Designing a nanobody against a Bacillaceae flagellar protein

The surface this nanobody covers is a patchwork of helix, strand and loop, with charged side chains lying beside hydrophobic ones. It belongs to a flagellar protein from Bacillaceae, possibly a single domain of it. All structures and outcomes described here come from computer models, and none has been checked by experiment.

Target sequence: MNKLGFQANPAHVLSQPKLPLRQKPIIQQGFQHHFQAAVSPTEKLTISKHAQMRMNERNIQIAPQTWGKIEGKANEAKKMGVTESLIITDNAALIISTKNNKVITVMDRDEASSQIFTNINGTIILD

Starting nanobody: EVQLVESGGGLVQAGGSLRLSCVASGIGANLKYMAWYRQPPGNERDWVATIAGDLILYADSVKGRFTVSRDNAKNTLYLQMNSLEPEDTATYYCWDDLNEIWGQGTLVTVSS

Co-folded model of the target and the binder:
Amino acid sequence: MNKLGFQANPAHVLSQPKLPLRQKPIIQQGFQHHFQAAVSPTEKLTISKHAQMRMNERNIQIAPQTWGKIEGKANEAKKMGVTESLIITDNAALIISTKNNKVITVMDRDEASSQIFTNINGTIILD
Amino acid sequence: EVQLVESGGGLVQAGGSLRLSCVASGIGANLKYMAWYRQPPGNERDWVATIAGDLILYADSVKGRFTVSRDNAKNTLYLQMNSLEPEDTATYYCWDDLNEIWGQGTLVTVSS
Repeated sequence: MNKLGFQANPAHVLSQPKLPLRQKPIIQQGFQHHFQAAVSPTEKLTISKHAQMRMNERNIQIAPQTWGKIEGKANEAKKMGVTESLIITDNAALIISTKNNKVITVMDRDEASSQIFTNINGTIILD
Repeated sequence: EVQLVESGGGLVQAGGSLRLSCVASGIGANLKYMAWYRQPPGNERDWVATIAGDLILYADSVKGRFTVSRDNAKNTLYLQMNSLEPEDTATYYCWDDLNEIWGQGTLVTVSS
């Protein structure tokens, strides 16, 4: 009584309708570029292995919704020309390379309070 | 591709000092976002120090004894280790956090 109804065929490739490649004016392409970049669903911010190890070692917990806010603000800062950002949350401070879309390191607020941040060209404070 | 080569490891008596070097080479090499780690024999790799721009952080176990510095002209990161203890015995690795590259490591043995 083997059920063969489940298989990995959903990962097989959904044949999406082909792009209608010819009808679009060039002007709309520029608008669609901007709109698609602004709506991209992939997280644009990766957490370095070092930052992950520090969060585990220091028992720093950042809620999924806070990560969403961090990513959104980092994207805003990147559009403003920020390349390195300090992000302060209620329990953590993060160094983020917005140029490389990467969380470089994370520290708790006590550790952060004893640091001087000099190579930062953007600061974001989240409540 | 970025490559990291550590050197300067060796045998030293407790209380002694060693200076480790990590030479970064290749397109994309950087000394801005780096780290030092160590792996004691039979154990997992432990964090030693972080370099993030001008920010330098140390593990509590090495704070005050270890100092990171760099020479941008030589693309070299240094770890000065003073007041060495037997528990500092490990293979020391540098880590490039931007390119996610490990060096091959250099062994430090501290005898009692």

Numbering runs sequentially along each chain, without an antibody scheme. At the start, the binder's CDR1 meets target E84 and I104, its CDR2 lies along the target from E111 to N119, and its CDR3 reaches target S48, K49, N100 and K102. Framework residues help cover target H50. Each variant is made from the running best and compared with it, and replacements always refer to the binder.

Q: Binder Y33 in CDR1 hydrogen-bonds to target E84 and packs against I104, while binder T50 in CDR2 hydrogen-bonds to and rests on target H50. What does Y33G+T50Q do?

A: The pair is predicted to be damaging, and the starting design stays. No reliable binding arrangement emerges. Glycine removes both the ring and the hydroxyl, a plausible cost, though the longer glutamine may also contribute.

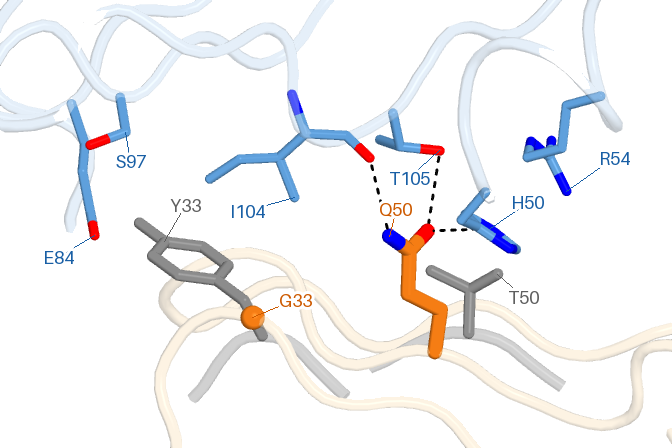
Y33G+T50Q near target H50, E84 and I104, with old side chains in gray, new ones in orange and target residues in blue. Each close-up shows one of several predicted models, with close polar atoms joined by dashes; the text follows the consensus of the predictions, so the two can differ.

Q: In CDR2, G53 has no stable contact with the target, and L55 lies against target Q115 and F117. How does G53Q+L55W fare?

A: It underperforms in silico and is set aside. The model cannot place it with confidence. Tryptophan may be too bulky for the leucine's site, but both replacements add volume and their effects cannot be separated.

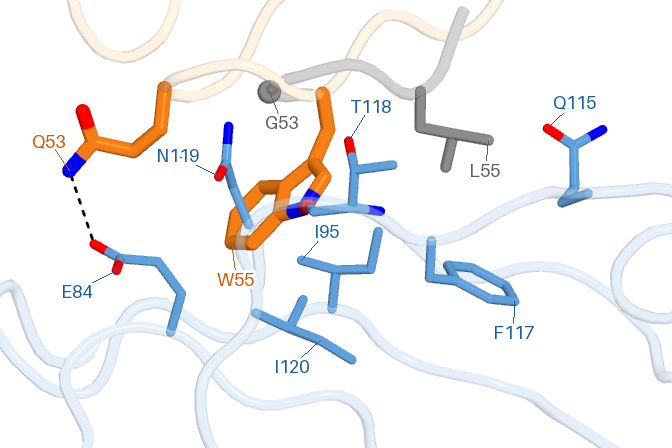
G53Q+L55W with target Q115, F117 and N119.

Q: The binder's D54, also in CDR2, hydrogen-bonds to target T118 and N119. What follows from D54Q?

A: This replacement is predicted to weaken binding and is dropped. Its position on the target becomes uncertain. Glutamine is neutral and one carbon longer, and the extra length may carry its polar end past the partners that aspartate reaches.

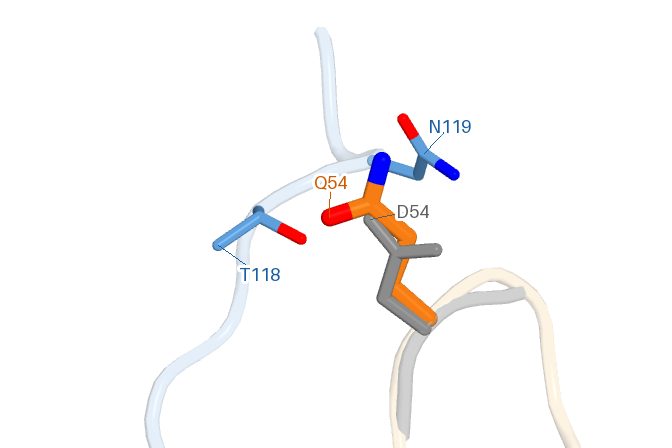
D54Q laid onto the earlier design's pose, beside target T118 and N119.

Q: I56 in CDR2 only grazes target Q115. What happens with I56P?

A: Proline is predicted to be beneficial, and this variant becomes the running best. P56 makes no lasting contact itself. Elsewhere, binder L57 gains packing on target T105, and binder Y37 and W102 on target K49. Binder Y37 lets go of target H50 and M53, and binder D54 loses its bond to T118. Proline restricts the backbone, so the benefit may come from the shape of the loop.

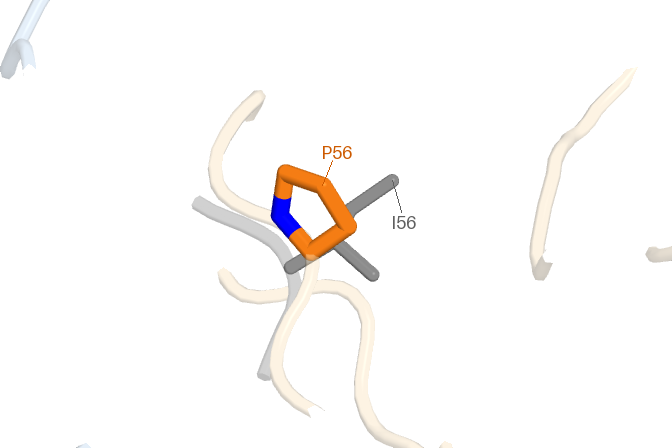
I56P with the old binder laid onto the new pose and no target residue near enough to draw.

Q: In CDR3, D97 sits against target S48 and makes a backbone hydrogen bond to K102, while N99 has no consistent partner. What is the effect of D97L+N99K?

A: The variant outperforms in silico, and both replacements are carried forward. L97 packs on target H50 and I104 in place of the old contacts, while K99 stays free. Binder D54 also regains its bond to target T118. Leucine probably suits the ring and hydrocarbon surface here better than a carboxylate does, although the pair must share the credit.

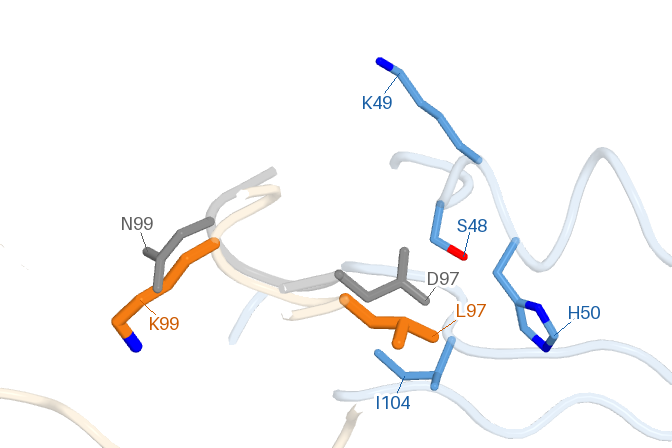
D97L+N99K with target S48, K49, H50 and I104.

Q: Binder L97 now rests on target H50 and I104. How does L97H compare?

A: Histidine is predicted to be harmful, so leucine stays. H97 reaches the same residues and even restores the backbone bond to target K102, so the contacts alone do not explain the result. A flat, polar ring may fit this spot less well than leucine.

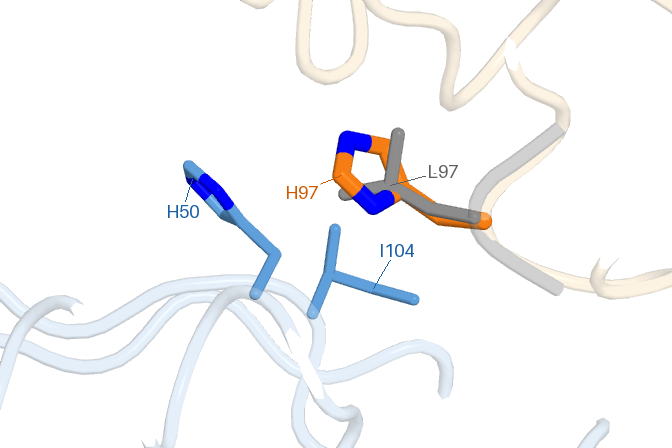
L97H beside target H50 and I104, with the old binder laid onto the new pose.

Q: Also in CDR3, W95 lightly touches target K49, and E100 forms a salt bridge with target K102. What comes of W95Q+E100L?

A: Binding is predicted to weaken, and neither replacement is kept. Q95 finds no steady partner, and L100 only brushes K102. Losing the charge pair is a likely cost, though removing the large tryptophan could matter too.

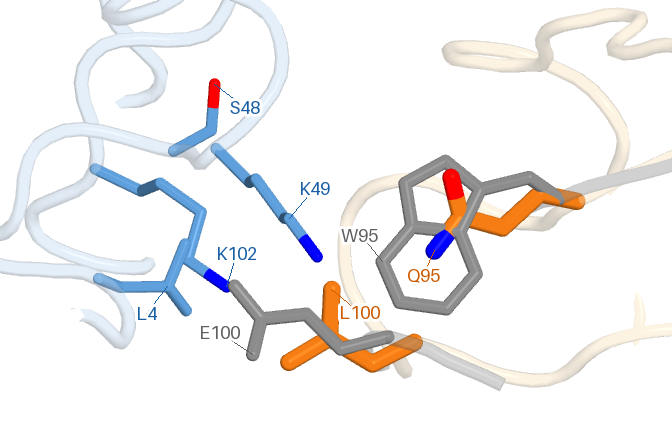
W95Q+E100L with target S48, K49 and K102.

Q: L98 in CDR3 packs on target N100, K102 and I104, and its backbone hydrogen-bonds to K102. What does L98K do?

A: It is predicted to be strongly deleterious and is discarded. No dependable model of the complex results. Lysine puts a positive charge near the target's own K102 and gives up leucine's compact hydrophobic shape, either of which could unsettle the loop.

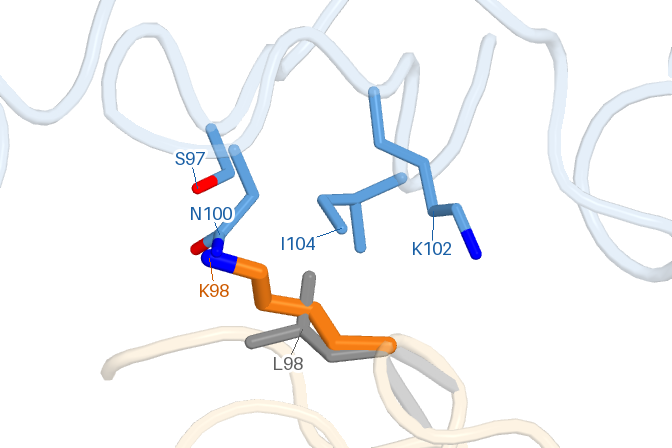
L98K laid onto the earlier design's pose, near target N100, K102 and I104.

Q: Binder Y33 hydrogen-bonds to target E84 and packs on both E84 and I104, and binder L97 lies on target H50 and I104. How does Y33R+L97T perform?

A: It underperforms by a wide margin in silico, leaving the running best in place. The model settles on no convincing arrangement. Arginine could in principle pair with E84, but the two replacements together probably strip hydrophobic cover from I104.

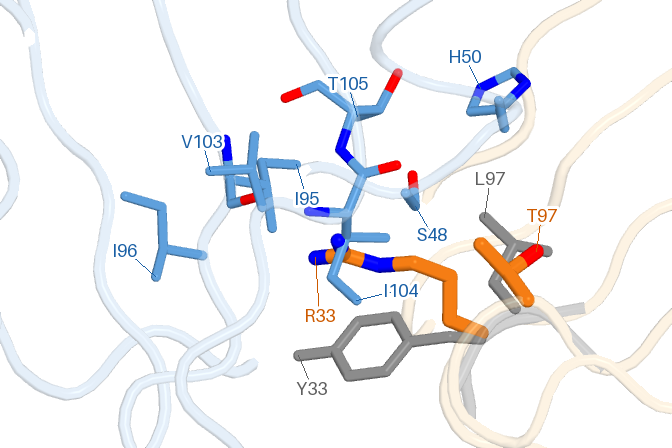
Y33R+L97T laid onto the earlier design's pose, near target H50, I95 and I104.

Q: Binder L55 now packs against target M107, Q115 and F117. What is the result of L55R?

A: Arginine is predicted to be very damaging and is not retained. The binder can no longer be placed reliably. Methionine and phenylalanine make a greasy site, which probably accommodates a long, charged side chain poorly.

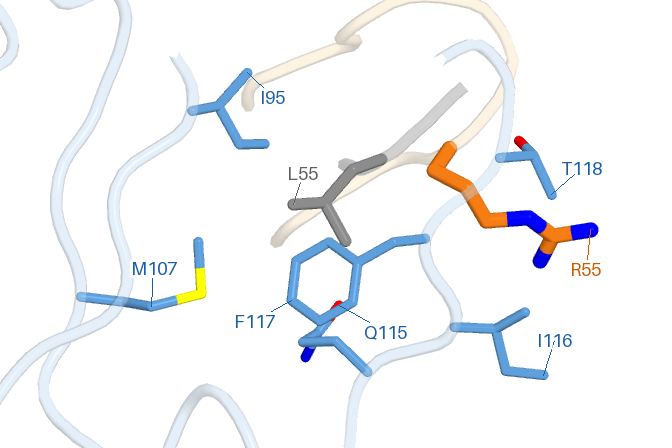
L55R among target M107, Q115 and F117.

Q: Binder Y33 engages target E84 and I104, while L57 in CDR2 packs on target R54 and T105. What happens with Y33K+L57E?

A: The combination is predicted to weaken binding greatly and is dropped. Although each new charge has an opposite one nearby on the target, no trustworthy pose appears. Possible salt bridges seem a poor exchange for the packing of tyrosine and leucine.

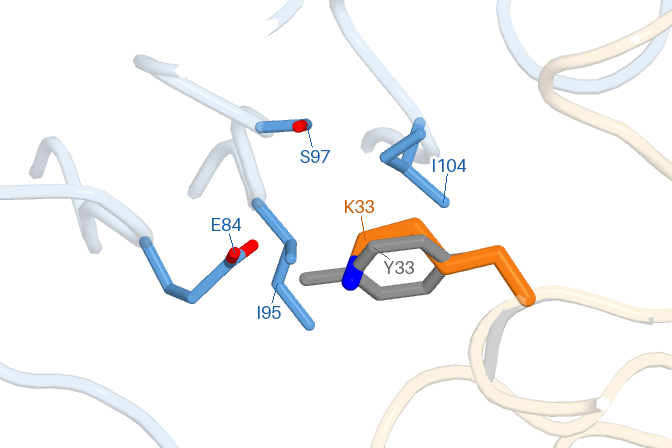
Y33K laid onto the earlier design's pose, near target E84, S97 and I104.

Q: Binder L55 covers target M107, Q115 and F117, and binder L57 covers target R54 and T105. How does L55N+L57E fare?

A: It is predicted to be deleterious, so both leucines remain. N55 keeps only the contact with F117. E57 does form a salt bridge with target R54, but it also lies close to the like charge of target E111. That repulsion and the reduced packing may outweigh the new bridge.

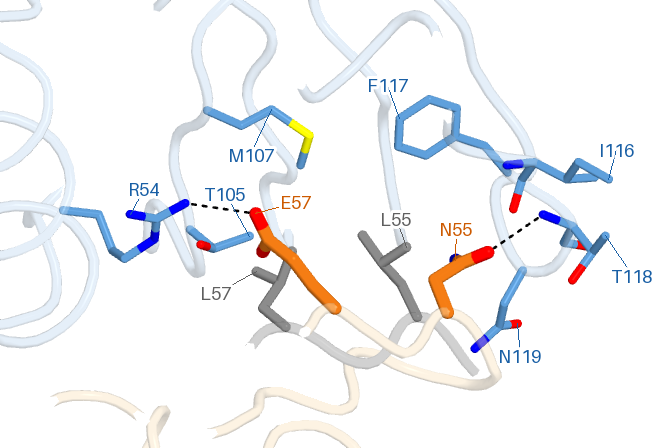
L55N+L57E with target R54, T105, M107 and F117.

Q: The binder's Y58 in CDR2 makes only glancing contact with the target's R58. What does Y58L change?

A: Leucine is predicted to be neutral, and the running best keeps its tyrosine. L58 has no regular contact with the target. The ring apparently contributes little in this pose.

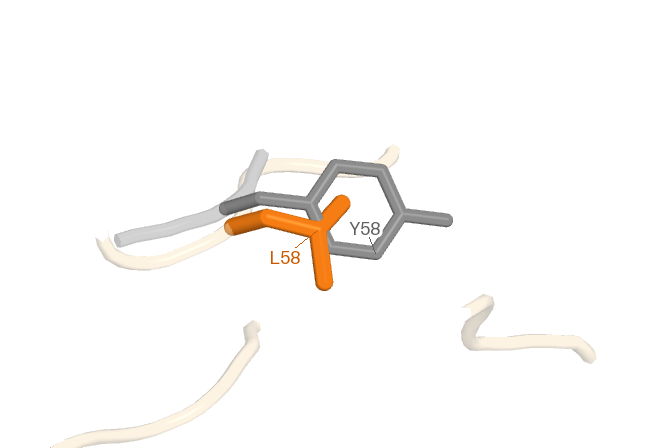
Y58L, with no target residue close enough to be drawn.

Q: Binder Y33 still bonds to target E84 and packs on E84 and I104. What is the effect of Y33S alone?

A: Serine is predicted to be severely harmful and is discarded. S33 touches I104 but no longer engages E84, and binder D54 loses its hydrogen bond to target N119. This variant isolates the tyrosine and suggests that a hydroxyl is not enough without the ring that supplies reach and packing.

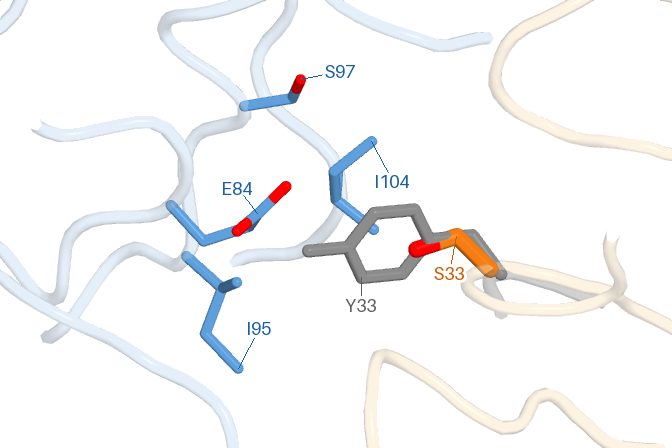
Y33S with target E84, I95, S97 and I104.

Q: Binder G53 just brushes target N119, and binder L98 packs on target N100, K102 and I104. What follows from G53A+L98Y?

A: This variant heavily underperforms in silico and is set aside. A53 lightly touches target T118, N119 and I120. Y98 keeps the backbone bond to K102 and both packs on and hydrogen-bonds to N100, but stops packing on K102 and I104. That lost fit may be the cost, though alanine's share is unknown.

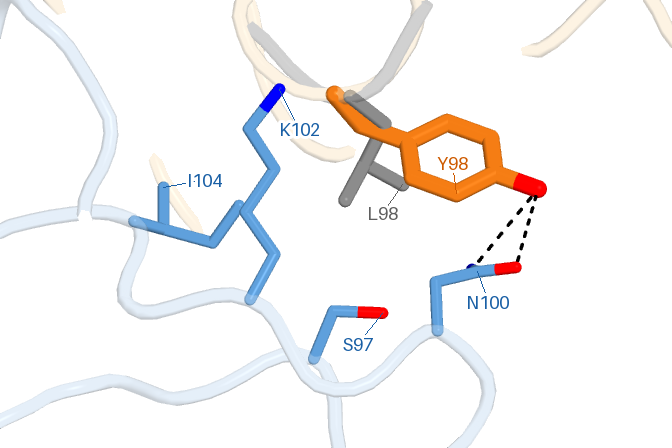
L98Y near target N100, K102 and I104, with the old binder laid onto the new pose.

Q: Binder T50 hydrogen-bonds to and packs on target H50, while binder G53 hardly reaches target N119. How does T50N+G53Q compare?

A: The pair is predicted to be tolerated, with no clear gain, so the running best stands. N50 preserves threonine's contacts. Q53 packs on target E84 and N119 and bonds to the backbone of N119, while binder K32 and Y33 lose packing on E84. Gains and losses may cancel. Since glutamine can fit at position 53, tryptophan becomes the likelier problem in G53Q+L55W.

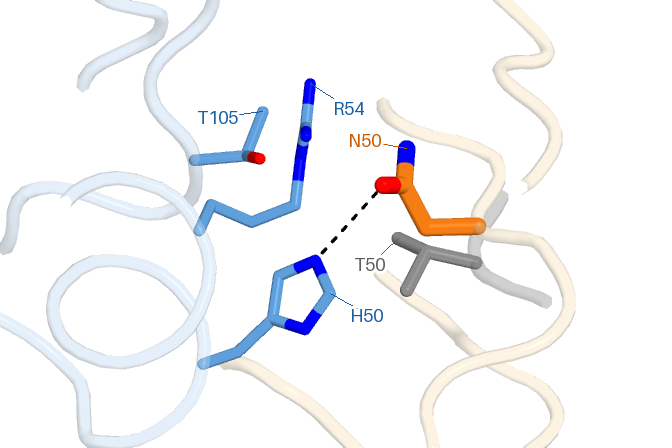
T50N beside target H50, R54 and T105.

Q: Binder D54 hydrogen-bonds to target T118 and N119, and binder L57 rests on target R54 and T105. What comes of D54Q+L57G?

A: A large weakening of binding is predicted, and the variant is dropped. Q54 packs on N119 without the hydrogen bonds, and G57 offers no stable contact. Glutamine was already unfavorable alone, and removing the leucine side chain probably adds to the damage.

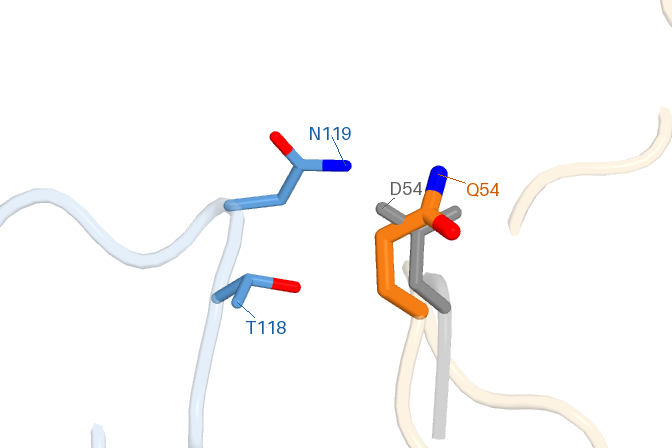
D54Q next to target T118 and N119.

Q: K32 in CDR1 packs on target E84 and forms a salt bridge with it, while binder D54 bonds to target T118 and N119. What does K32R+D54N do?

A: The pair is predicted to be highly advantageous and becomes the running best. R32 keeps the salt bridge, and N54 packs on N119 and makes a backbone hydrogen bond to it. The whole pose shifts. Binder Y33 gains a hydrogen bond to target S97 and binder Y37 one to target H50, while some packing by binder W47, T50 and L55 is lost. Arginine's broad charged tip may suit E84, and asparagine keeps aspartate's length without its charge, but neither replacement is tested alone.

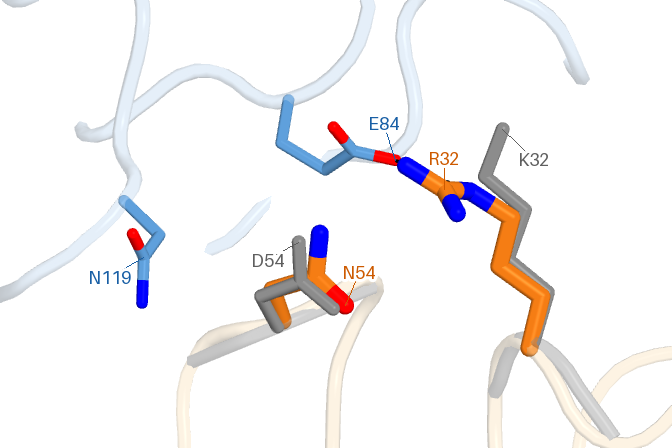
K32R+D54N with target E84 and N119, the old binder laid onto the new pose.

This last variant is the best overall. It carries K32R+D54N+I56P+D97L+N99K, far outperforms the starting nanobody in silico and has a confidently modelled interface.

Final nanobody: EVQLVESGGGLVQAGGSLRLSCVASGIGANLRYMAWYRQPPGNERDWVATIAGNLPLYADSVKGRFTVSRDNAKNTLYLQMNSLEPEDTATYYCWDLLKEIWGQGTLVTVSS

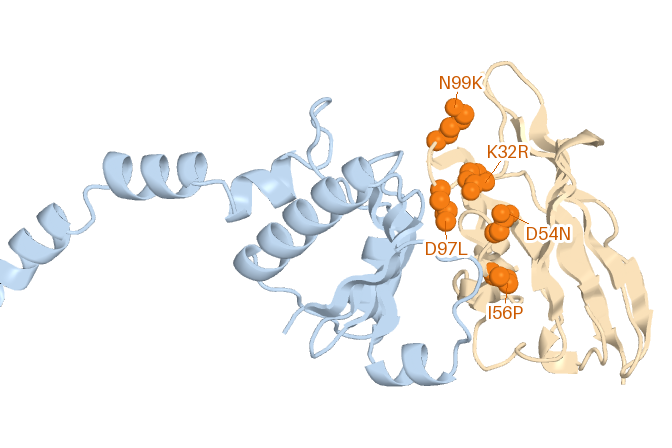
The final complex, with the target in pale blue, the binder in pale orange and side chains that differ from the start as orange spheres.

Against this target, the predictions favor a positive side chain at binder position 32 to pair with target E84, and tyrosine at 33 to bond to target E84 and S97 while covering I104. In CDR2 they favor a short polar residue at 54 beside target N119, and leucines at 55 and 57, with proline between them. In the final pose both leucines pack on target F117, and L55 also reaches target I95, T118 and I120.

In CDR3, the models prefer leucine at 97 against target H50 and leucine at 98 against target N100. They also support keeping binder W95 on target K49, H50 and M53 and binder E100 paired with target K102, though these two are only changed together. Binder Y37, W47 and a small polar residue at 50 complete the cover of target H50. Positions 53 and 58 appear to allow some variation, at least before the pose shifts.

The predictions argue against shrinking the binder's Y33, lengthening position 54 to glutamine, or trading the interface leucines for charged, polar or bulkier residues. Even when such a trade adds a salt bridge or hydrogen bond, the modelled surface favors keeping the close hydrophobic fit.